# A nanobody against a spore coat protein U/FanG domain

Our target is a spore coat protein U/FanG domain-containing protein from Sphingomonadaceae, possibly a single domain of it.

Target sequence: MAETSRTFRVGAVIANGCAVSAETGGSWGSIDLGSVNGVDGGAAQGSLVTAVAAGLQIDCTPGMSVTLTADNGTQPANGVRQLVHATRPADRLPYQLFANGSQTPWTSQAIALAFPIGTSRLSVPVQARAVVQRGVAAGRYSDVVRITVTW

The binder is a nanobody that starts as: QVQLVESGGSLVQPGGSLRLSCAASGRTSSLYAMGWFRQAPGKEREFVAAILLVNDAANYADSAKGRFTLSRDNTKNTVYLQMNSLKPDDTAVYYCAASRSNIITNPPDQFDYWGQGTQVTVSS

Here is the predicted structure of the unmutated complex.
Amino acid sequence: MAETSRTFRVGAVIANGCAVSAETGGSWGSIDLGSVNGVDGGAAQGSLVTAVAAGLQIDCTPGMSVTLTADNGTQPANGVRQLVHATRPADRLPYQLFANGSQTPWTSQAIALAFPIGTSRLSVPVQARAVVQRGVAAGRYSDVVRITVTW
Amino acid sequence: QVQLVESGGSLVQPGGSLRLSCAASGRTSSLYAMGWFRQAPGKEREFVAAILLVNDAANYADSAKGRFTLSRDNTKNTVYLQMNSLKPDDTAVYYCAASRSNIITNPPDQFDYWGQGTQVTVSS
Repeated sequence: MAETSRTFRVGAVIANGCAVSAETGGSWGSIDLGSVNGVDGGAAQGSLVTAVAAGLQIDCTPGMSVTLTADNGTQPANGVRQLVHATRPADRLPYQLFANGSQTPWTSQAIALAFPIGTSRLSVPVQARAVVQRGVAAGRYSDVVRITVTW
Repeated sequence: QVQLVESGGSLVQPGGSLRLSCAASGRTSSLYAMGWFRQAPGKEREFVAAILLVNDAANYADSAKGRFTLSRDNTKNTVYLQMNSLKPDDTAVYYCAASRSNIITNPPDQFDYWGQGTQVTVSS
């Protein structure tokens, strides 16, 4: 009784990649600092909320790393981000961003996300803080920050 | 449960080169990044460079780009900072740091473990 055998290979290629979740229009979400009485002023803060997470959610192939950077907003002054009054562009409120619970403002430094084996999703908490001076003009103040993801 | 030990700090002339080493011991499997910070007298501790342990990707502070290179040896428990074209402004105590977080930002409060520091002095 004789035997013979042969083999064949089975293989696939899994490509590296990342996906980010966005609301309609390409926005990740918003940070609402709430309302502050313009007569008294005061401190205001809020956290980034998206449709899917409390923070910047990044999905990537395990084994990858990516970097996040944030711009200085649409109307920075001397490198400081500003919330701009909706109808009075000269009326502005400086604010700062903080990432991942850091006490150091998030300005131009990159945030790295490492995806070890078994991890395909990370969320980065982001907080904004402002101190509103007394006597600022009433109204809605806003800014837009662009986040760049590089891998 | 991680210990970091720096070595290689010394006095060098401007334009010179120096290589710093940081050896990690203990529960090193919990680490996701290792890096270097520096602190000059009267200044705050500042980020220099960090390397991600998942894929050896490195990032650098603007003051270090083009002059400093961060690398690891094949054992993956030691990182090196090769410093070239040294200037007097590079004089500082250099600290090794490590993070257990998958989300690695550059501020010092984002690193869990620190070495004792090694002095680098650049003077003519």

The site centres on a target strand running from I111 to F115. Around it lie strand residues G63 to S65 and L122 to V124, and loops carrying N100 to T104, P116 and I117. The nanobody reaches it mainly through CDR3 and CDR2. Numbering is sequential along each chain, with no antibody scheme applied. Every structure and outcome here is a model's prediction, untested at the bench.

## CDR3 along the target strand

The first trial makes two CDR3 changes, N102->P and P107->N. Binder N102 shares a backbone hydrogen bond with target A114 and rests against L122, while binder P107 touches target T104. The pair is predicted to improve binding, so it becomes the running best. The new proline keeps the old contacts, and N107 adds a hydrogen bond to target S102. Proline may stiffen the loop in a useful shape, but we cannot divide the credit.

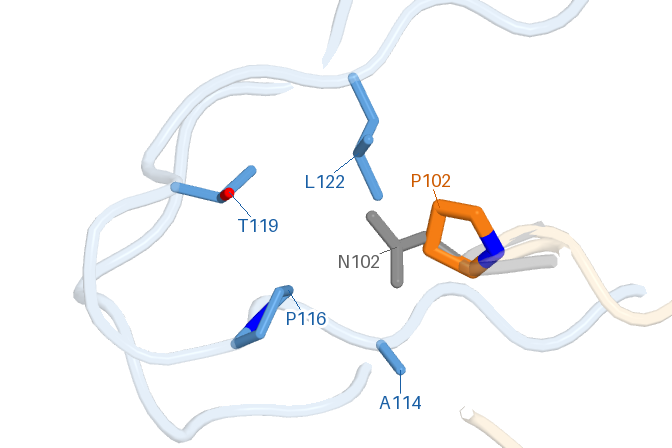
N102->P beside target A114, P116 and L122, with the old side chain gray, the new one orange and target residues blue. Dashes in these pictures mark polar contacts in a single prediction; a bond that most other predictions lack is treated as absent in the text.

Next comes I104->Y, at a binder residue whose backbone pairs with target A112. Predicted affinity decreases sharply, and isoleucine stays. Tyrosine keeps the pairing and adds packing against A112, while binder Q110 loses touch with target S102. These contacts do not explain so large a drop.

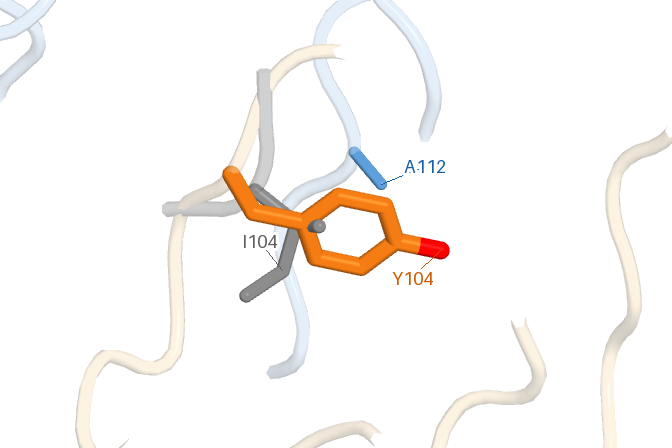
I104->Y beside target A112.

## The rim of the site

Trial 3 combines Y32->D in CDR1 with N107->Y. Binder Y32 leans on target P116, and N107 contacts target S102 and T104. Predicted affinity is essentially unchanged, so the running best stands. D32 only grazes P116, while Y107 lies against target T104 and Q109 and hydrogen-bonds to the backbone of P105. A loss and a gain may cancel, or neither may matter much.

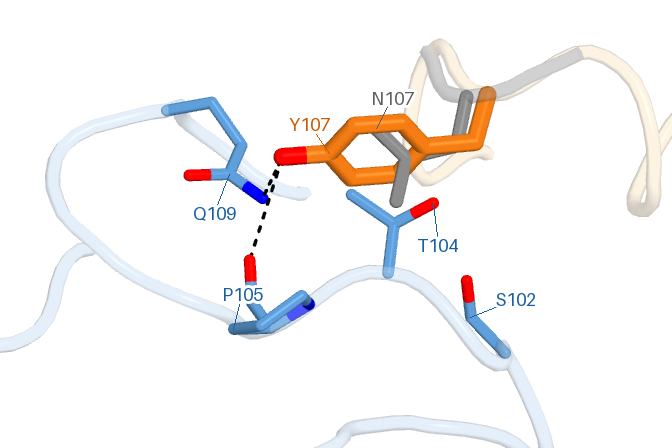
N107->Y among target S102, T104, P105 and Q109.

Now take V54->S in CDR2 with Q110->L in CDR3. Binder V54 sits against target G63 and A114, and Q110 hydrogen-bonds to the side chain and backbone of target N100. The variant is far inferior by the score and is dropped. It has no reliably modelled placement. Serine offers less nonpolar surface, and leucine's side chain cannot hydrogen-bond, so either could be responsible.

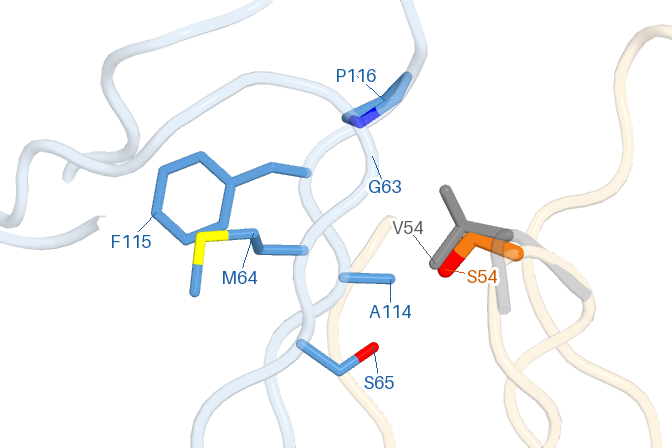
V54->S near target G63, S65 and A114.

## The core of CDR3

With I104->F we return to the binder residue paired with target A112. The modelled interaction gets much weaker, and we keep isoleucine. Phenylalanine preserves the backbone bond and packs against A112, as tyrosine does, so the contacts again offer no explanation. Since both rings suffer in this design, tyrosine's hydroxyl is unlikely to be the cause.

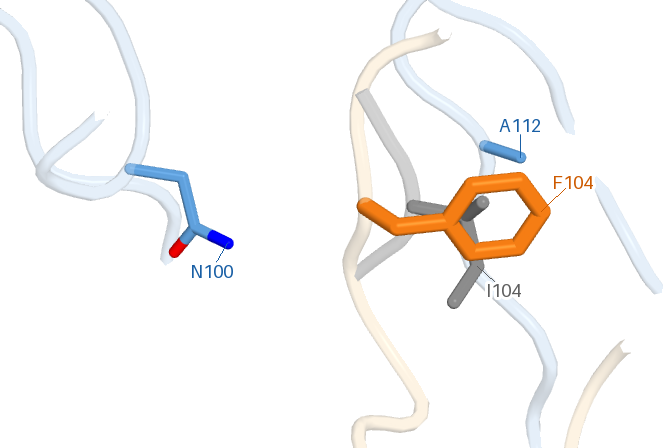
I104->F near target N100 and A112.

Trial 6 pairs P102->A with I103->L. Binder P102 meets target A114 and L122, and I103 nestles among target N100, L113 and V124. Together the changes are predicted to impair binding severely, and both are discarded. No trustworthy pose emerges. Losing the proline ring or moving isoleucine's branch could unsettle this segment, but the trial cannot tell us which.

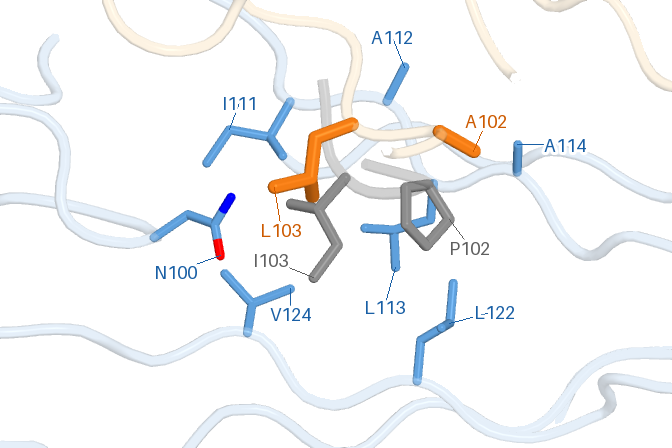
I103->L and P102->A laid onto the earlier design's pose, near target N100, L113, A114, L122 and V124.

Then we have S101->T with P102->V. Binder S101 just brushes target N100, and P102 again starts against target A114 and L122. Predicted affinity falls steeply, leaving the running best in place. The pose is once more too uncertain to read. Both trials remove the proline, which suggests that it matters, though each includes another change.

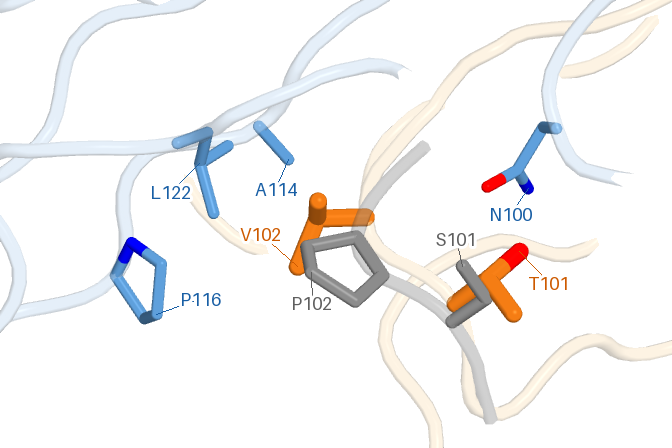
P102->V and S101->T laid onto the earlier design's pose, near target N100, A114, P116 and L122.

## CDR2 over the strand

Trial 8 is L52->F, where the binder's leucine touches target A112. The modelled interaction gets stronger, and this is our new running best. F52 spreads across target A112, L113 and A114. Binder V54 trades target G63 and A114 for I117, binder N55 gains a hydrogen bond to the backbone of target G63, and binder P102 reaches target P116. Alanines leave a strand's surface low and exposed, so a broad ring probably covers it better.

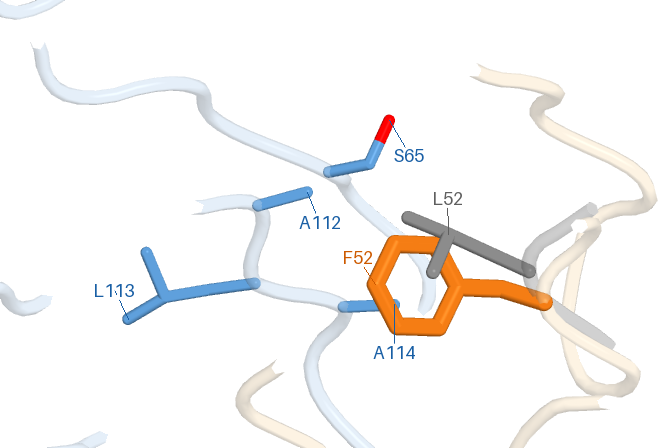
L52->F over target S65, A112, L113 and A114.

## CDR3 from position 101 to 104

Consider I103->Q. The binder's isoleucine now packs among target N100, L113, L122 and V124. This change is predicted to impair binding greatly and is set aside. Glutamine hydrogen-bonds to target N100 and the backbone of S123, but loses L122 and V124. Polar bonds apparently cannot repay the lost packing in this largely hydrophobic patch.

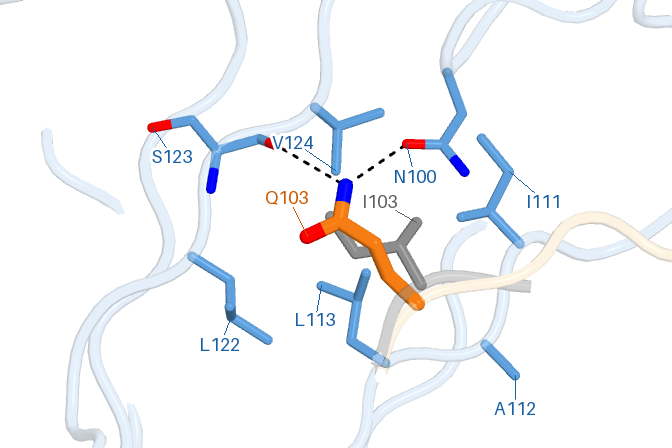
I103->Q among target N100, L113, L122, S123 and V124.

In S101->P, the binder residue being replaced has only glancing contact with target N100. Predicted affinity decreases, so serine remains. P101 makes no lasting contact with the target, and binder I103 loses target L122. A second consecutive proline may bend the loop enough to disturb that packing.

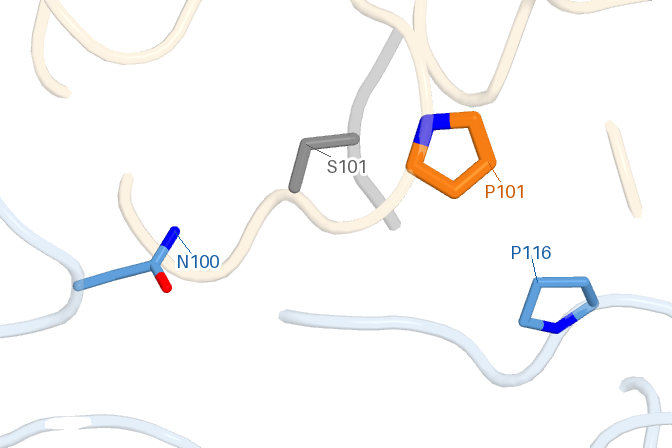
S101->P near target N100 and P116.

Trial 11 makes P102->L, at the binder residue bonded to target A114 and resting on P116 and L122. It is inferior by the score, and proline stays. Leucine keeps those contacts and adds packing on A114, but binder Y32, V54 and N55 lose their contacts with target P116, I117 and the G63 backbone, respectively. Proline's compact, rigid shape probably helps the surrounding loops sit well.

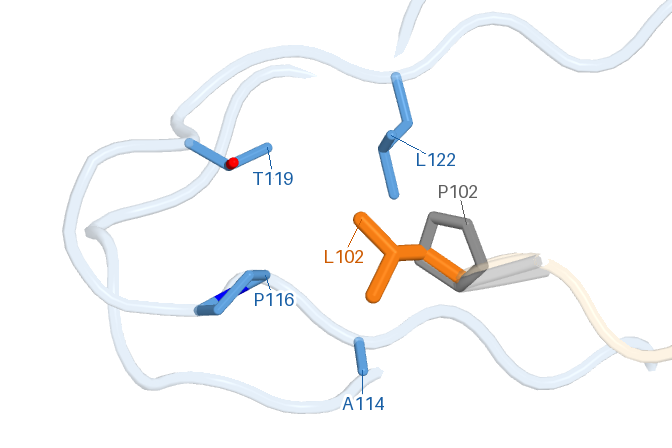
P102->L near target A114, P116 and L122.

Trial 12 revisits I104->Y, with the binder's isoleucine still backbone-paired to target A112. This time the change is predicted to improve binding, and it joins the running best. Tyrosine keeps the pairing and packs on A112, just as in trial 2. The only sequence difference from that trial is binder F52, which also touches A112. Perhaps F52 seats the nanobody so that tyrosine fits, although the contacts do not reveal how.

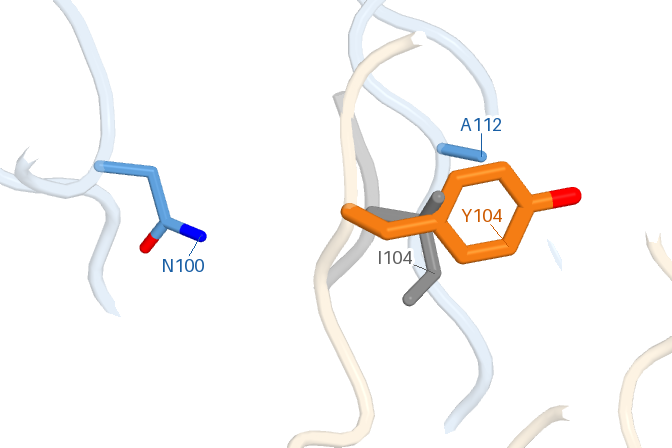
I104->Y near target N100 and A112.

## Where CDR2 and CDR3 meet

Next we combine V54->M with Y104->F. Binder V54 touches target I117, and Y104 lies on target A112. The modelled interaction weakens, and neither change is kept. M54 gives up I117 for target G63 and A114 through P116, while F104 retains tyrosine's contacts. Methionine's bulk or the missing hydroxyl could be the cost; either way, wider contact does not guarantee a better prediction.

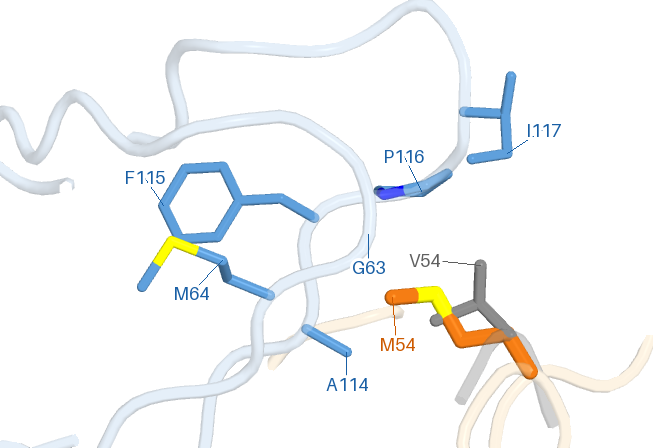
V54->M near target G63, A114, F115, P116 and I117.

Trial 14 brings F52->L and N55->S. Binder F52 covers target A112 to A114, and N55 hydrogen-bonds to target S65 and the G63 backbone. Predicted affinity decreases greatly, so both residues stay as they are. L52 reaches only A114, S55 scarcely meets its partners, and binder V54 loses target I117. The smaller side chains probably loosen CDR2. The variant also recreates the L52 and Y104 combination of trial 2, so we cannot single out serine.

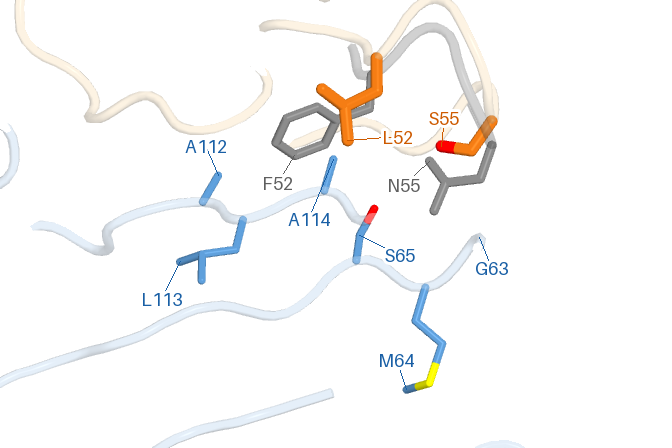
F52->L and N55->S near target G63, S65, A112, L113 and A114.

Trial 15 is Y104->R, replacing the binder ring that lies on target A112. The result is far inferior by the score, and tyrosine stays. Arginine preserves the backbone pairing but not the packing. Binder I103 also loses its backbone hydrogen bond to target N100, and binder N106 leaves target Q109. A flexible, charged chain seems a poor cover for this nonpolar spot.

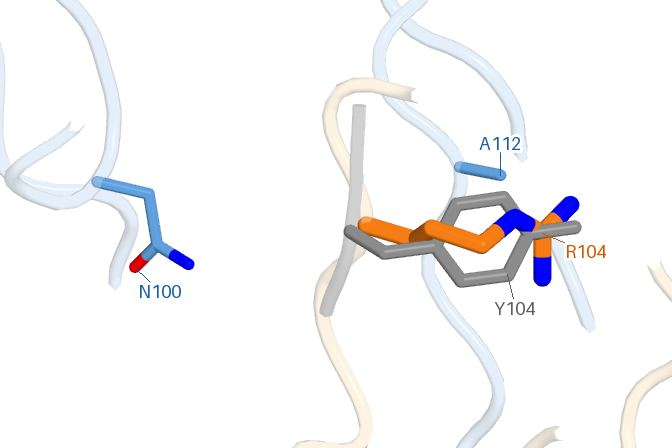
Y104->R near target N100 and A112.

## What this target wants

The overall best is the design from trial 12, carrying L52->F, N102->P, I104->Y and P107->N. It is far superior to the start by the score, and its interface is modelled with confidence.

Final sequence: QVQLVESGGSLVQPGGSLRLSCAASGRTSSLYAMGWFRQAPGKEREFVAAIFLVNDAANYADSAKGRFTLSRDNTKNTVYLQMNSLKPDDTAVYYCAASRSPIYTNNPDQFDYWGQGTQVTVSS

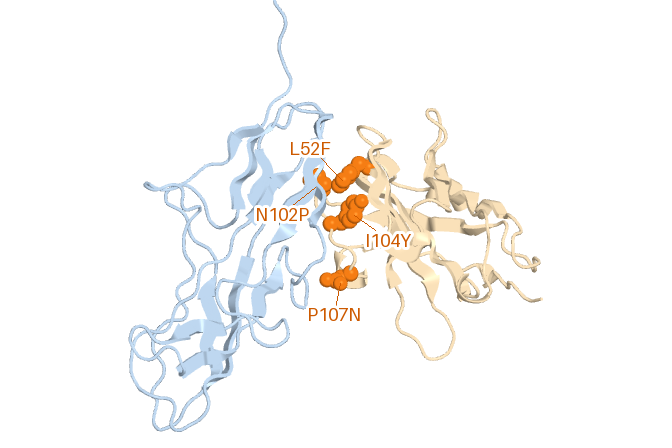
The final complex, with the target pale blue, the binder pale orange and side chains that differ from the start as orange spheres.

The predictions favor a CDR3 that pairs its backbone with the target strand, binder 102 to target A114 and binder 104 to target A112. They prefer compact proline at 102 and hydrophobic isoleucine at 103, the latter against target L113, L122 and V124. Over the target's alanines they favor phenylalanine at binder 52, and tyrosine at 104 only when that phenylalanine is present.

Around this core, the favored design keeps valine at binder 54 and polar side chains at 55, 109 and 110, which hydrogen-bond to target S65, S102 and N100, respectively. The evidence for these is less direct, since none is changed alone. Binder 32 and 107 look more forgiving.

The predictions argue against glutamine at binder 103, arginine at 104, proline at 101, leucine at 102, and an aromatic ring at 104 while 52 is leucine. Above all, they favor choosing binder positions 52 and 104 together, because both rest on the same stretch of the target.